# Editing a minibinder against the UPF0102 protein AUK58_02385

The target was the UPF0102 protein AUK58_02385 from Candidatus Moranbacteria, possibly a single domain of it.

Target sequence: MAKFFVQSLVGSLGEEIGCRYLREKGYKILTTNYCNTLGRRLGEIDIVAEKKKEIVFVEVKTRLGKKEDVIVPEANITKAKLHKLERIASCYLREKNCQTRTYYFDALAIIYDADIKKAFVRHLDHIFL

Starting binder sequence: MKEKEPDDIYEIEITGETLIVVLKNFFEYADDTEQVIEIMLAFFEVFELSPKQKKIFLKLLKKFSKKKKKKKKKKKKKKKKK

Computed backbone of the complex, before any changes:
């Protein structure tokens, strides 16, 4: 069984699902899988989007499961992860010359049900823990 | 039959075209034949694919496997000398 590939596949599918969800909600996708290009690599932001001139950095957590599993969200973002995301986001804002723009962080918790080929998305707005 | 779903849960239907795009990207970056086979097996197990989609995936598998087999043959060609 290709366990590591299944995780990577589910993650990639989740990012595509996340982009579709955000577009449906009126966001413009600016980039996906952003990595800082200058200095030491800090990590990755799954989706960078924009709505009403505000920039949102989105973390996507995707799992295989059933619709019932989405009621118990697994998309908790720790304070340590949030600090890491803030550093990467600062690199993005500098690279795009957008440091004066309002920005915030969201999370998407996604369950993919392979039996019915449907995804269930919960949007966690303004994640500050 | 018609149950109200929680208001904060959004449903999206996943098409076969989406799955094909994701698989193609993985095959382009996979490192060896075993990984390519594992990817294909996992894909067939997780996703229900049409016969046409399976043919596309098998073509990609064969392409990548040929590349990796060339590397493996070079490693195996020598025999112990006495």
């Amino acid at each position: 069984m290709a366990k590591f590939f299944v995780q990577s596949l589910v993650g990639s599918l989740g990012e595509e699902i996340g982009c579709r969800y955000l577009r449906e909600k009126g966001y413009k996708i600016l980039t996906t899988n952003y990595c800082n290009t200058l200095g030491r690599r800090l990590g990755e932001i799954d989706i960078v989007a924009e709505k009403k001139k505000e920039i949102v950095f989105v973390e996507v957590k995707t799992r295989l499961g059933k619709k019932e599993d989405v009621i118990v969200p697994e998309a908790n973002i720790t304070k340590a992860k949030l600090h890491k995301l803030e550093r990467i986001a600062s690199c993005y804002l500098r690279e795009k010359n957008c440091q004066t723009r309002t920005y915030y962080f969201d999370a998407l918790a996604i369950i993919y049900d392979a039996d019915i080929k449907k995804a269930f998305v919960r949007h966690l707005d303004h994640i500050f823990l | 039959m018609k149950e109200k779903e929680p208001d904060d849960i959004y449903e999206i239907e996943i098409t076969g075209e989406t799955l094909i795009v994701v698989l193609k990207n993985f095959f382009e970056y996979a490192d060896d034949t075993e990984q390519v086979i594992e990817i294909m097996l996992a894909f067939f197990e997780v996703f229900e694919l049409s016969p046409k989609q399976k043919k596309i995936f098998l073509k990609l598998l064969k392409k990548f496997s040929k590349k990796k087999k060339k590397k493996k043959k070079k490693k195996k060609k020598k025999k112990k000398k006495k």

All structures and binding outcomes described here were computed, and none was measured.

## Step 1

The binder edits Glu13→Trp, in its strand, and Ala42→Met, in its second helix, left predicted binding about the same. Trp13 kept the backbone hydrogen bond to target Arg20 and leaned against target Lys118, while Met42 reached beyond target Phe5 to Ala2. The extra contact brought no clear gain, so the starting sequence remained the working design.

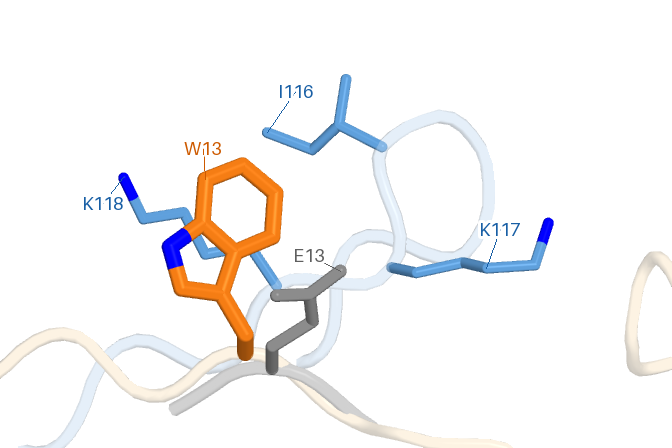
Glu13→Trp near target Ile116, Lys117 and Lys118, with the old side chain gray, the new one orange and target residues blue. Each close-up shows one of several predicted models, with close polar atoms joined by dashes; the text goes by what most predictions agree on, which may be fewer bonds.

## Step 2

With Glu13→Ser and Glu38→Lys, the modelled interface neither improved nor deteriorated, and the edits were dropped. In the second helix, Lys38 lay against target Phe5, which the glutamate had only grazed. Ser13 still hydrogen-bonded to target Arg20. That bond used the binder's backbone, which probably explains why side chains as different as serine and tryptophan were tolerated.

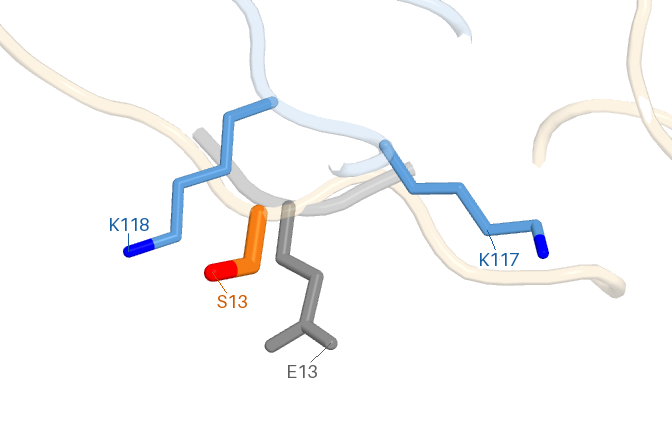
Glu13→Ser beside target Lys117 and Lys118.

## Step 3

Glu11→Tyr, in the strand, and Phe47→Trp, in the loop after the second helix, were disfavored by the calculation and discarded. The variant could not be placed reliably on the target. Glu11 had formed salt bridges with target Lys67 and Lys118 and touched Phe120, while Phe47 had rested against target Leu13 and Tyr112. Either larger ring might have fitted poorly.

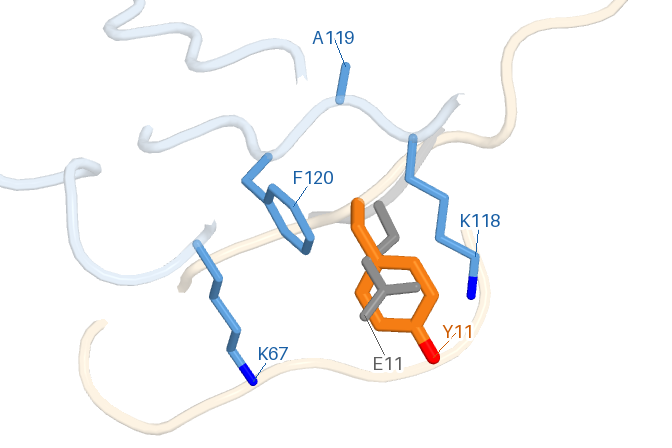
Glu11→Tyr with target Lys67, Lys118, Ala119 and Phe120.

## Step 4

Ile12→Phe and Ile14→Ser were predicted to diminish binding and were not kept. No dependable pose emerged. In the working design, strand residue Ile12 lay against target Arg20 and Tyr21, and Ile14, just past the strand, nestled among target Leu13, Ile17, Tyr112 and Ala119. Their backbones bonded to target Ala119 and Lys117, respectively. Phenylalanine may have crowded the first site, or serine may have left the largely hydrophobic second site unfilled.

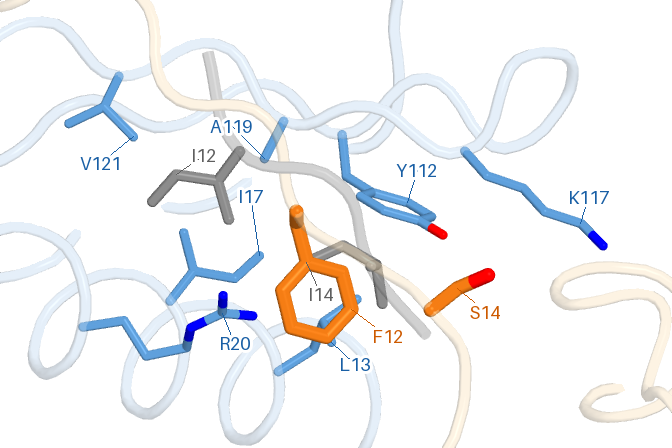
Ile12→Phe and Ile14→Ser among target Leu13, Ile17, Arg20, Tyr112 and Ala119.

## Step 5

Under Leu23→Ile and Phe43→His, in the first and second helices, the modelled interface deteriorated, and the working design stood. The variant's position was again uncertain. Leu23 had made no consistent target contact, whereas Phe43 had covered target Leu9. A more polar ring would be a poorer partner for leucine, although an effect of Ile23 on the binder's fold could not be excluded.

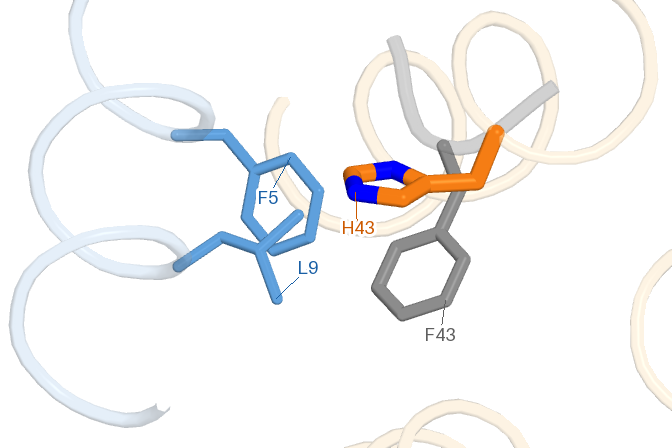
Phe43→His near target Phe5 and Leu9, with the variant superimposed on the earlier design's pose.

## Step 6

Ile14→Val and the first-helix edit Phe26→Thr were strongly favored by the calculation, and this variant became the working design. Val14 kept target Ile17, Tyr112 and the backbone bond to Lys117, but gave up Leu13 and Ala119. Thr26 touched only target Leu9, where phenylalanine had also reached Ser8 and Ser12. Binder Gln35 now met target Phe5.

Both edited residues made fewer contacts, so the gain had no obvious source. Smaller side chains may have let the binder seat more comfortably, but neither edit was tested alone.

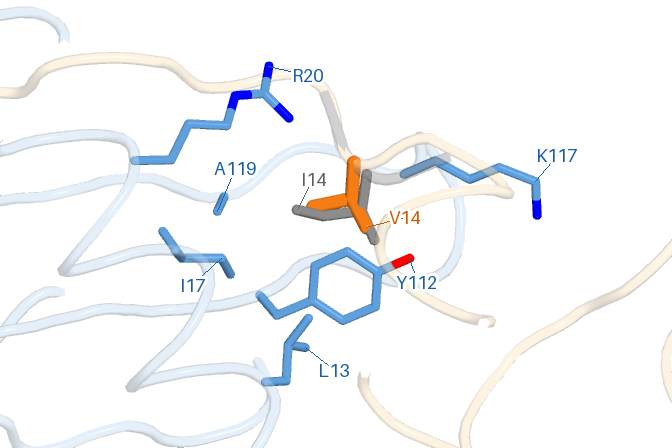
Ile14→Val among target Leu13, Ile17, Tyr112, Lys117 and Ala119.

## Step 7

Gln35→Ala, Glu45→Lys, Val46→Ile and Phe47→Tyr, in and just after the second helix, were predicted to diminish binding sharply and were rejected. Ala35 lost target Phe5, and position 45 stayed clear of the target. Ile46 exchanged target Val6 and Leu64 for Met1 and a backbone bond to Lys117. Tyr47 hydrogen-bonded to target Tyr112 and touched Lys117, but left Leu13. The helix seemed to have shifted, with new polar bonds failing to repay lost hydrophobic packing.

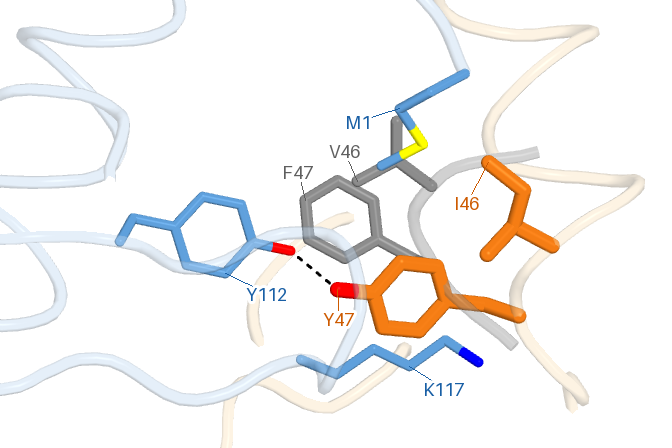
Phe47→Tyr and Val46→Ile with target Met1, Tyr112 and Lys117, the old binder superimposed on the new pose.

## Step 8

The calculation heavily disfavored Ile12→Val with Ile39→His, so neither was retained. Val12 kept its backbone bond to target Ala119 but touched Ile17 in place of Arg20 and Tyr21. In the second helix, His39 still met target Phe5, though with a more polar surface, and binder Gln35 lost that contact. Taken with step 4, this suggested that isoleucine was the size position 12 needed, though a second edit clouded both comparisons.

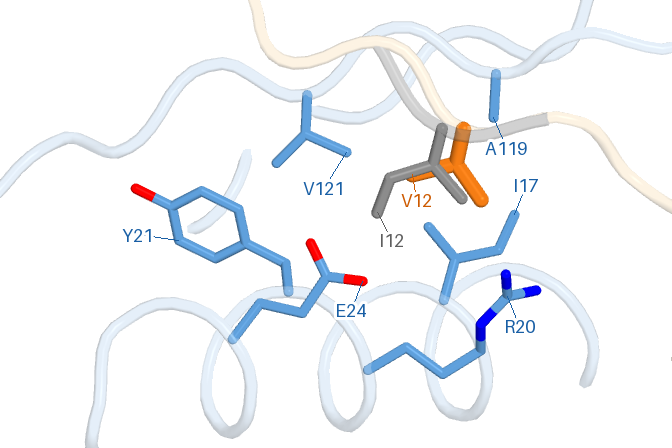
Ile12→Val with target Ile17, Arg20, Tyr21 and Ala119.

## Step 9

After Glu11→Ser and Phe43→Ile, the modelled interface deteriorated badly, and both edits were set aside. Ser11 still touched target Phe120 but lost the salt bridges to Lys67 and Lys118. Ile43 remained against target Leu9, though a branched side chain may have covered it less well than a flat ring. The contacts could not show which edit cost more.

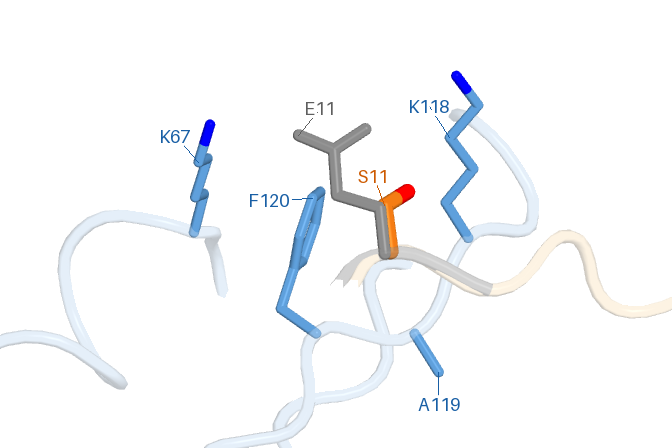
Glu11→Ser beside target Lys67, Lys118 and Phe120.

## Step 10

Val14→Asn with Phe47→Tyr was strongly disfavored by the calculation and went no further. The variant found no trustworthy pose. The original residues flanked target Tyr112, with Val14 also touching target Ile17 and Phe47 touching target Leu13. Both edits brought polar groups to this hydrophobic patch, probably at the cost of shedding their bound water.

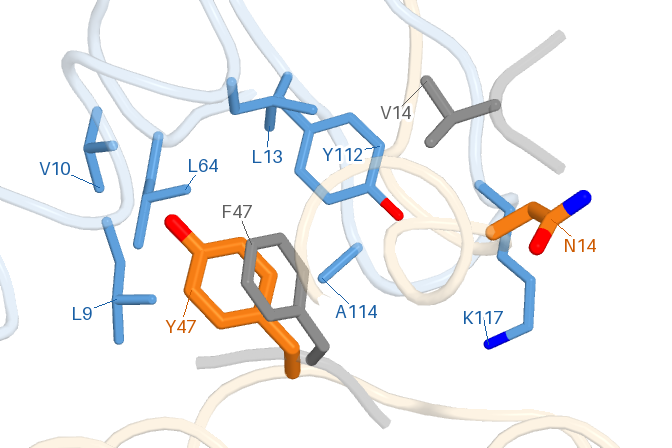
Val14→Asn and Phe47→Tyr near target Leu13, Tyr112 and Lys117, with the variant overlaid on the earlier design's pose.

## Step 11

Asp8→Asn, Gln35→Glu, Gln53→Glu and Leu61→Gly were together predicted to boost binding, and all entered the working design. In the third helix, Glu53 formed a salt bridge with target Lys117, which glutamine had only brushed. Glu35 stayed against target Phe5, Asn8 in the opening loop grazed target Val121, and third-helix position 61 remained off the interface. The new charge pair was a plausible contributor, but it was not isolated.

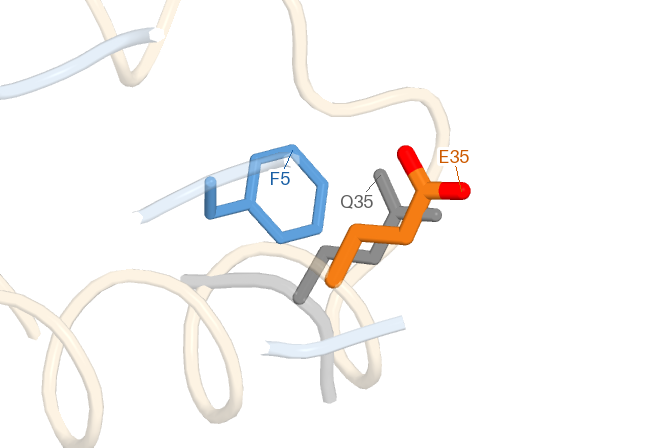
Gln35→Glu beside target Phe5.

## Step 12

Thr26→Val, Tyr29→Asp, Glu38→Met and Glu48→Gly made little difference to predicted binding and were not adopted. Val26 touched target Ser8 as well as Leu9, while Asp29, further along the first helix, lost tyrosine's faint contact with target Phe5 and Ser8. Met38 stayed against target Phe5. In the loop, Gly48 removed a charge close to target Asp115, but lost the backbone bond to Lys117 and most contact with Ala114. Gains and losses may have cancelled.

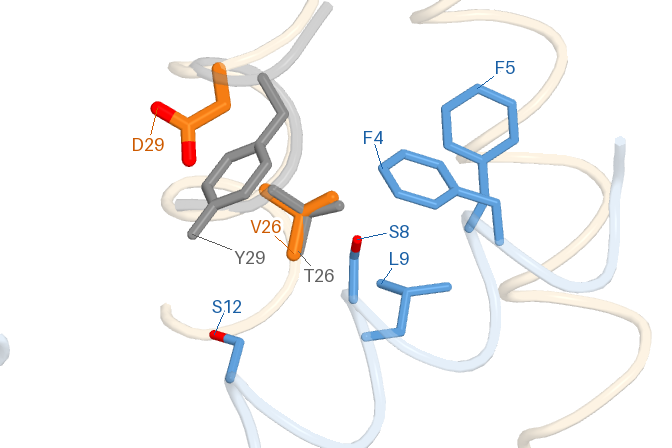
Thr26→Val and Tyr29→Asp facing target Phe5, Ser8, Leu9 and Ser12.

## Step 13

The calculation was indifferent to Glu11→Lys with Glu48→Asp, and the working design stayed as it was. Lys11 kept target Phe120 but lost the salt bridges. Asp48 retained the backbone bond to target Lys117 and remained near Asp115. Since reversing the charge at position 11 was tolerated, the salt bridges appeared dispensable. The loss in step 9 therefore more likely came from serine's shortness or from Phe43→Ile.

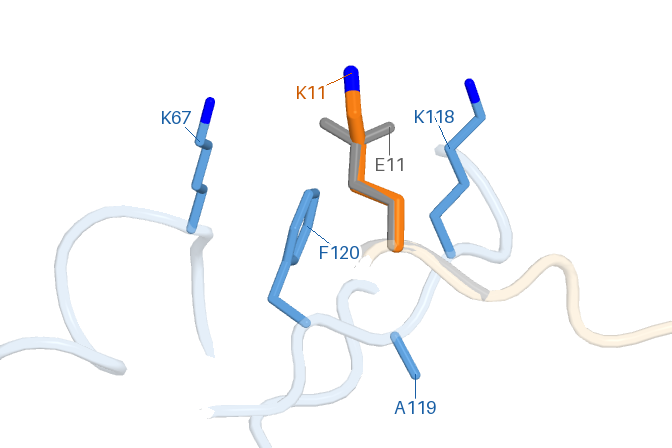
Glu11→Lys with target Lys67, Lys118 and Phe120.

## Step 14

Tyr10→Trp, in the strand, and Phe47→His were predicted to diminish binding greatly and were discarded. Trp10 kept target Tyr21 and the backbone pairing with Val121, but lost Lys25 and the hydrogen bond to Glu24. Binder Glu13 also lost its bond to target Arg20. Like Tyr47 in step 7, His47 hydrogen-bonded to target Tyr112 while abandoning Leu13, which again looked like a poor trade.

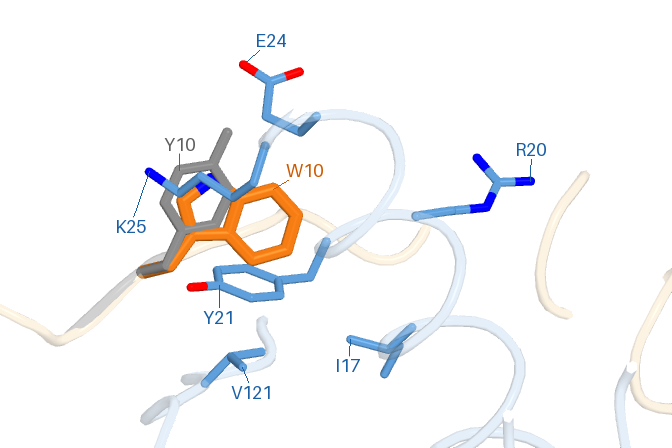
Tyr10→Trp among target Tyr21, Glu24, Lys25 and Val121.

## Step 15

The loop edits Phe47→Asp and Glu48→Asn made the modelled interface deteriorate severely and were rejected. No reliable placement was found. Position 48 had accepted glycine and aspartate, so suspicion fell on Asp47, which put a charge where an aromatic ring had met target Leu13 and Tyr112.

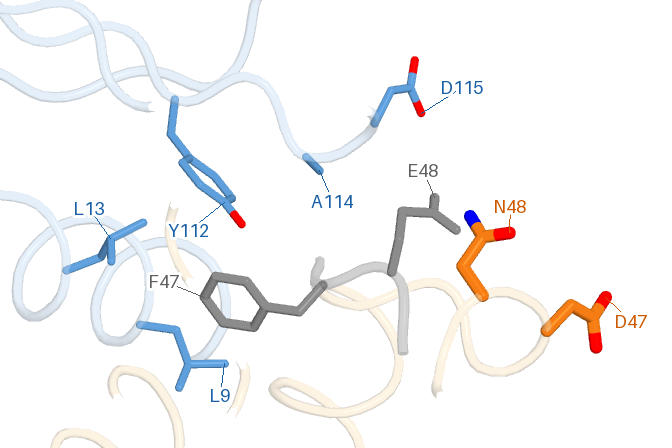
Glu48→Asn and Phe47→Asp near target Leu13, Tyr112, Ala114 and Asp115, with the variant overlaid on the earlier design's pose.

## Step 16

Ala42→Ser and the loop edit Leu49→Phe left predicted binding essentially level and were not carried forward. Ser42 kept target Phe5, lost Val6 and hydrogen-bonded to the backbone of Ala2. Phe49 only skimmed target Lys117. The salt bridge from binder Glu53 to that lysine disappeared without clear penalty, which cautioned against crediting it with the whole gain in step 11.

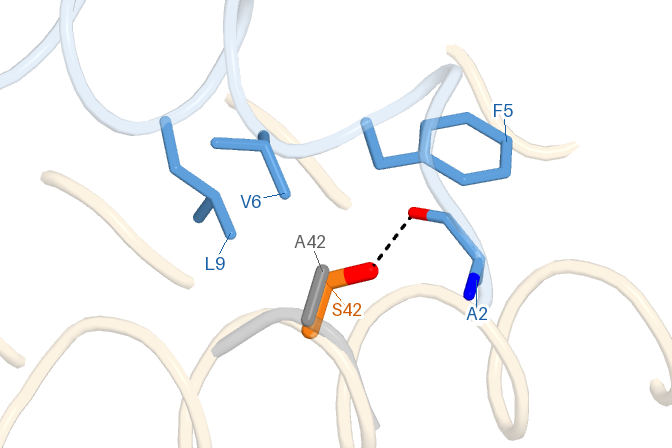
Ala42→Ser with target Ala2, Phe5, Val6 and Leu9.

## Step 17

Thr26→Val with Tyr29→Leu was favored by the calculation and became the working design. Val26 again touched target Ser8 and Leu9, Leu29 only grazed target Ser8, and binder Asn25 gained a hydrogen bond to target Ser12. Replacing threonine's hydroxyl with a methyl group plausibly suited the neighboring leucine. However, Val26 had brought no net gain in step 12, so its companion edits apparently mattered.

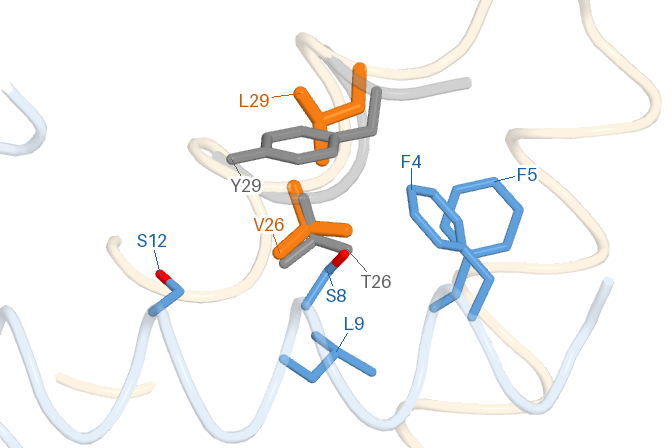
Thr26→Val and Tyr29→Leu facing target Phe5, Ser8, Leu9 and Ser12.

## The final design

The design from step 17 was the best overall, with a confidently modelled interface and far better predicted binding than the start. It carried Asp8→Asn, Ile14→Val, Phe26→Val, Tyr29→Leu, Gln35→Glu, Gln53→Glu and Leu61→Gly.

Final binder sequence: MKEKEPDNIYEIEVTGETLIVVLKNVFELADDTEEVIEIMLAFFEVFELSPKEKKIFLKLGKKFSKKKKKKKKKKKKKKKKK

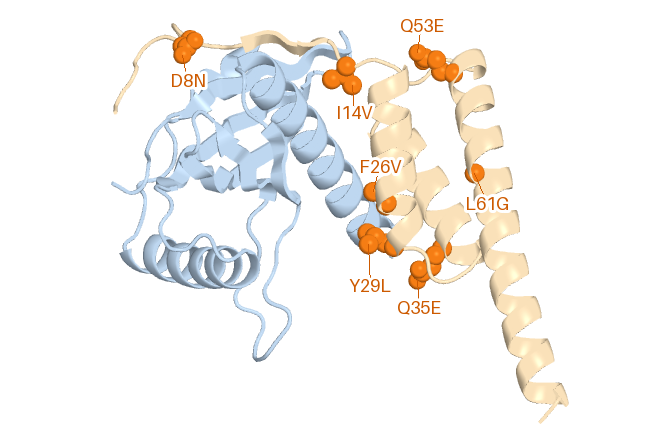
The final complex, with the target pale blue, the binder pale orange and side chains that differ from the start as orange spheres.

## What the predictions favored for this target

The predictions favored a binder that paired a strand with the target's edge and covered the adjoining helix with hydrophobic side chains. Because edits always came in groups, the preferences at single positions are inferences.

The backbones of binder residues 10, 12 and 14 bonded to target Val121, Ala119 and Lys117. Position 10 suited tyrosine, which could lie against target Tyr21 and hydrogen-bond to Glu24. Position 12 suited isoleucine, against target Arg20 and Tyr21, and position 14 a compact hydrophobe such as valine, against target Ile17 and Tyr112.

Over the target helix, the favored arrangement placed binder Phe47 against target Leu13 and Tyr112, Phe43 and a small residue such as Val26 against Leu9, Ile39 against Phe5, and Val46 against Val6 and Leu64. Every variant that replaced Phe47 or Phe43 was disfavored.

Binder positions 13, 38, 42 and 48 were permissive, and position 11 accepted a long side chain of either charge. Glu53 near target Lys117 was at most a helpful extra. The changes to avoid were polar groups at binder positions 14, 39, 43 and 47, larger rings at 10 and 47, resizing position 12, and trading hydrophobic contact with target Leu13 for a hydrogen bond.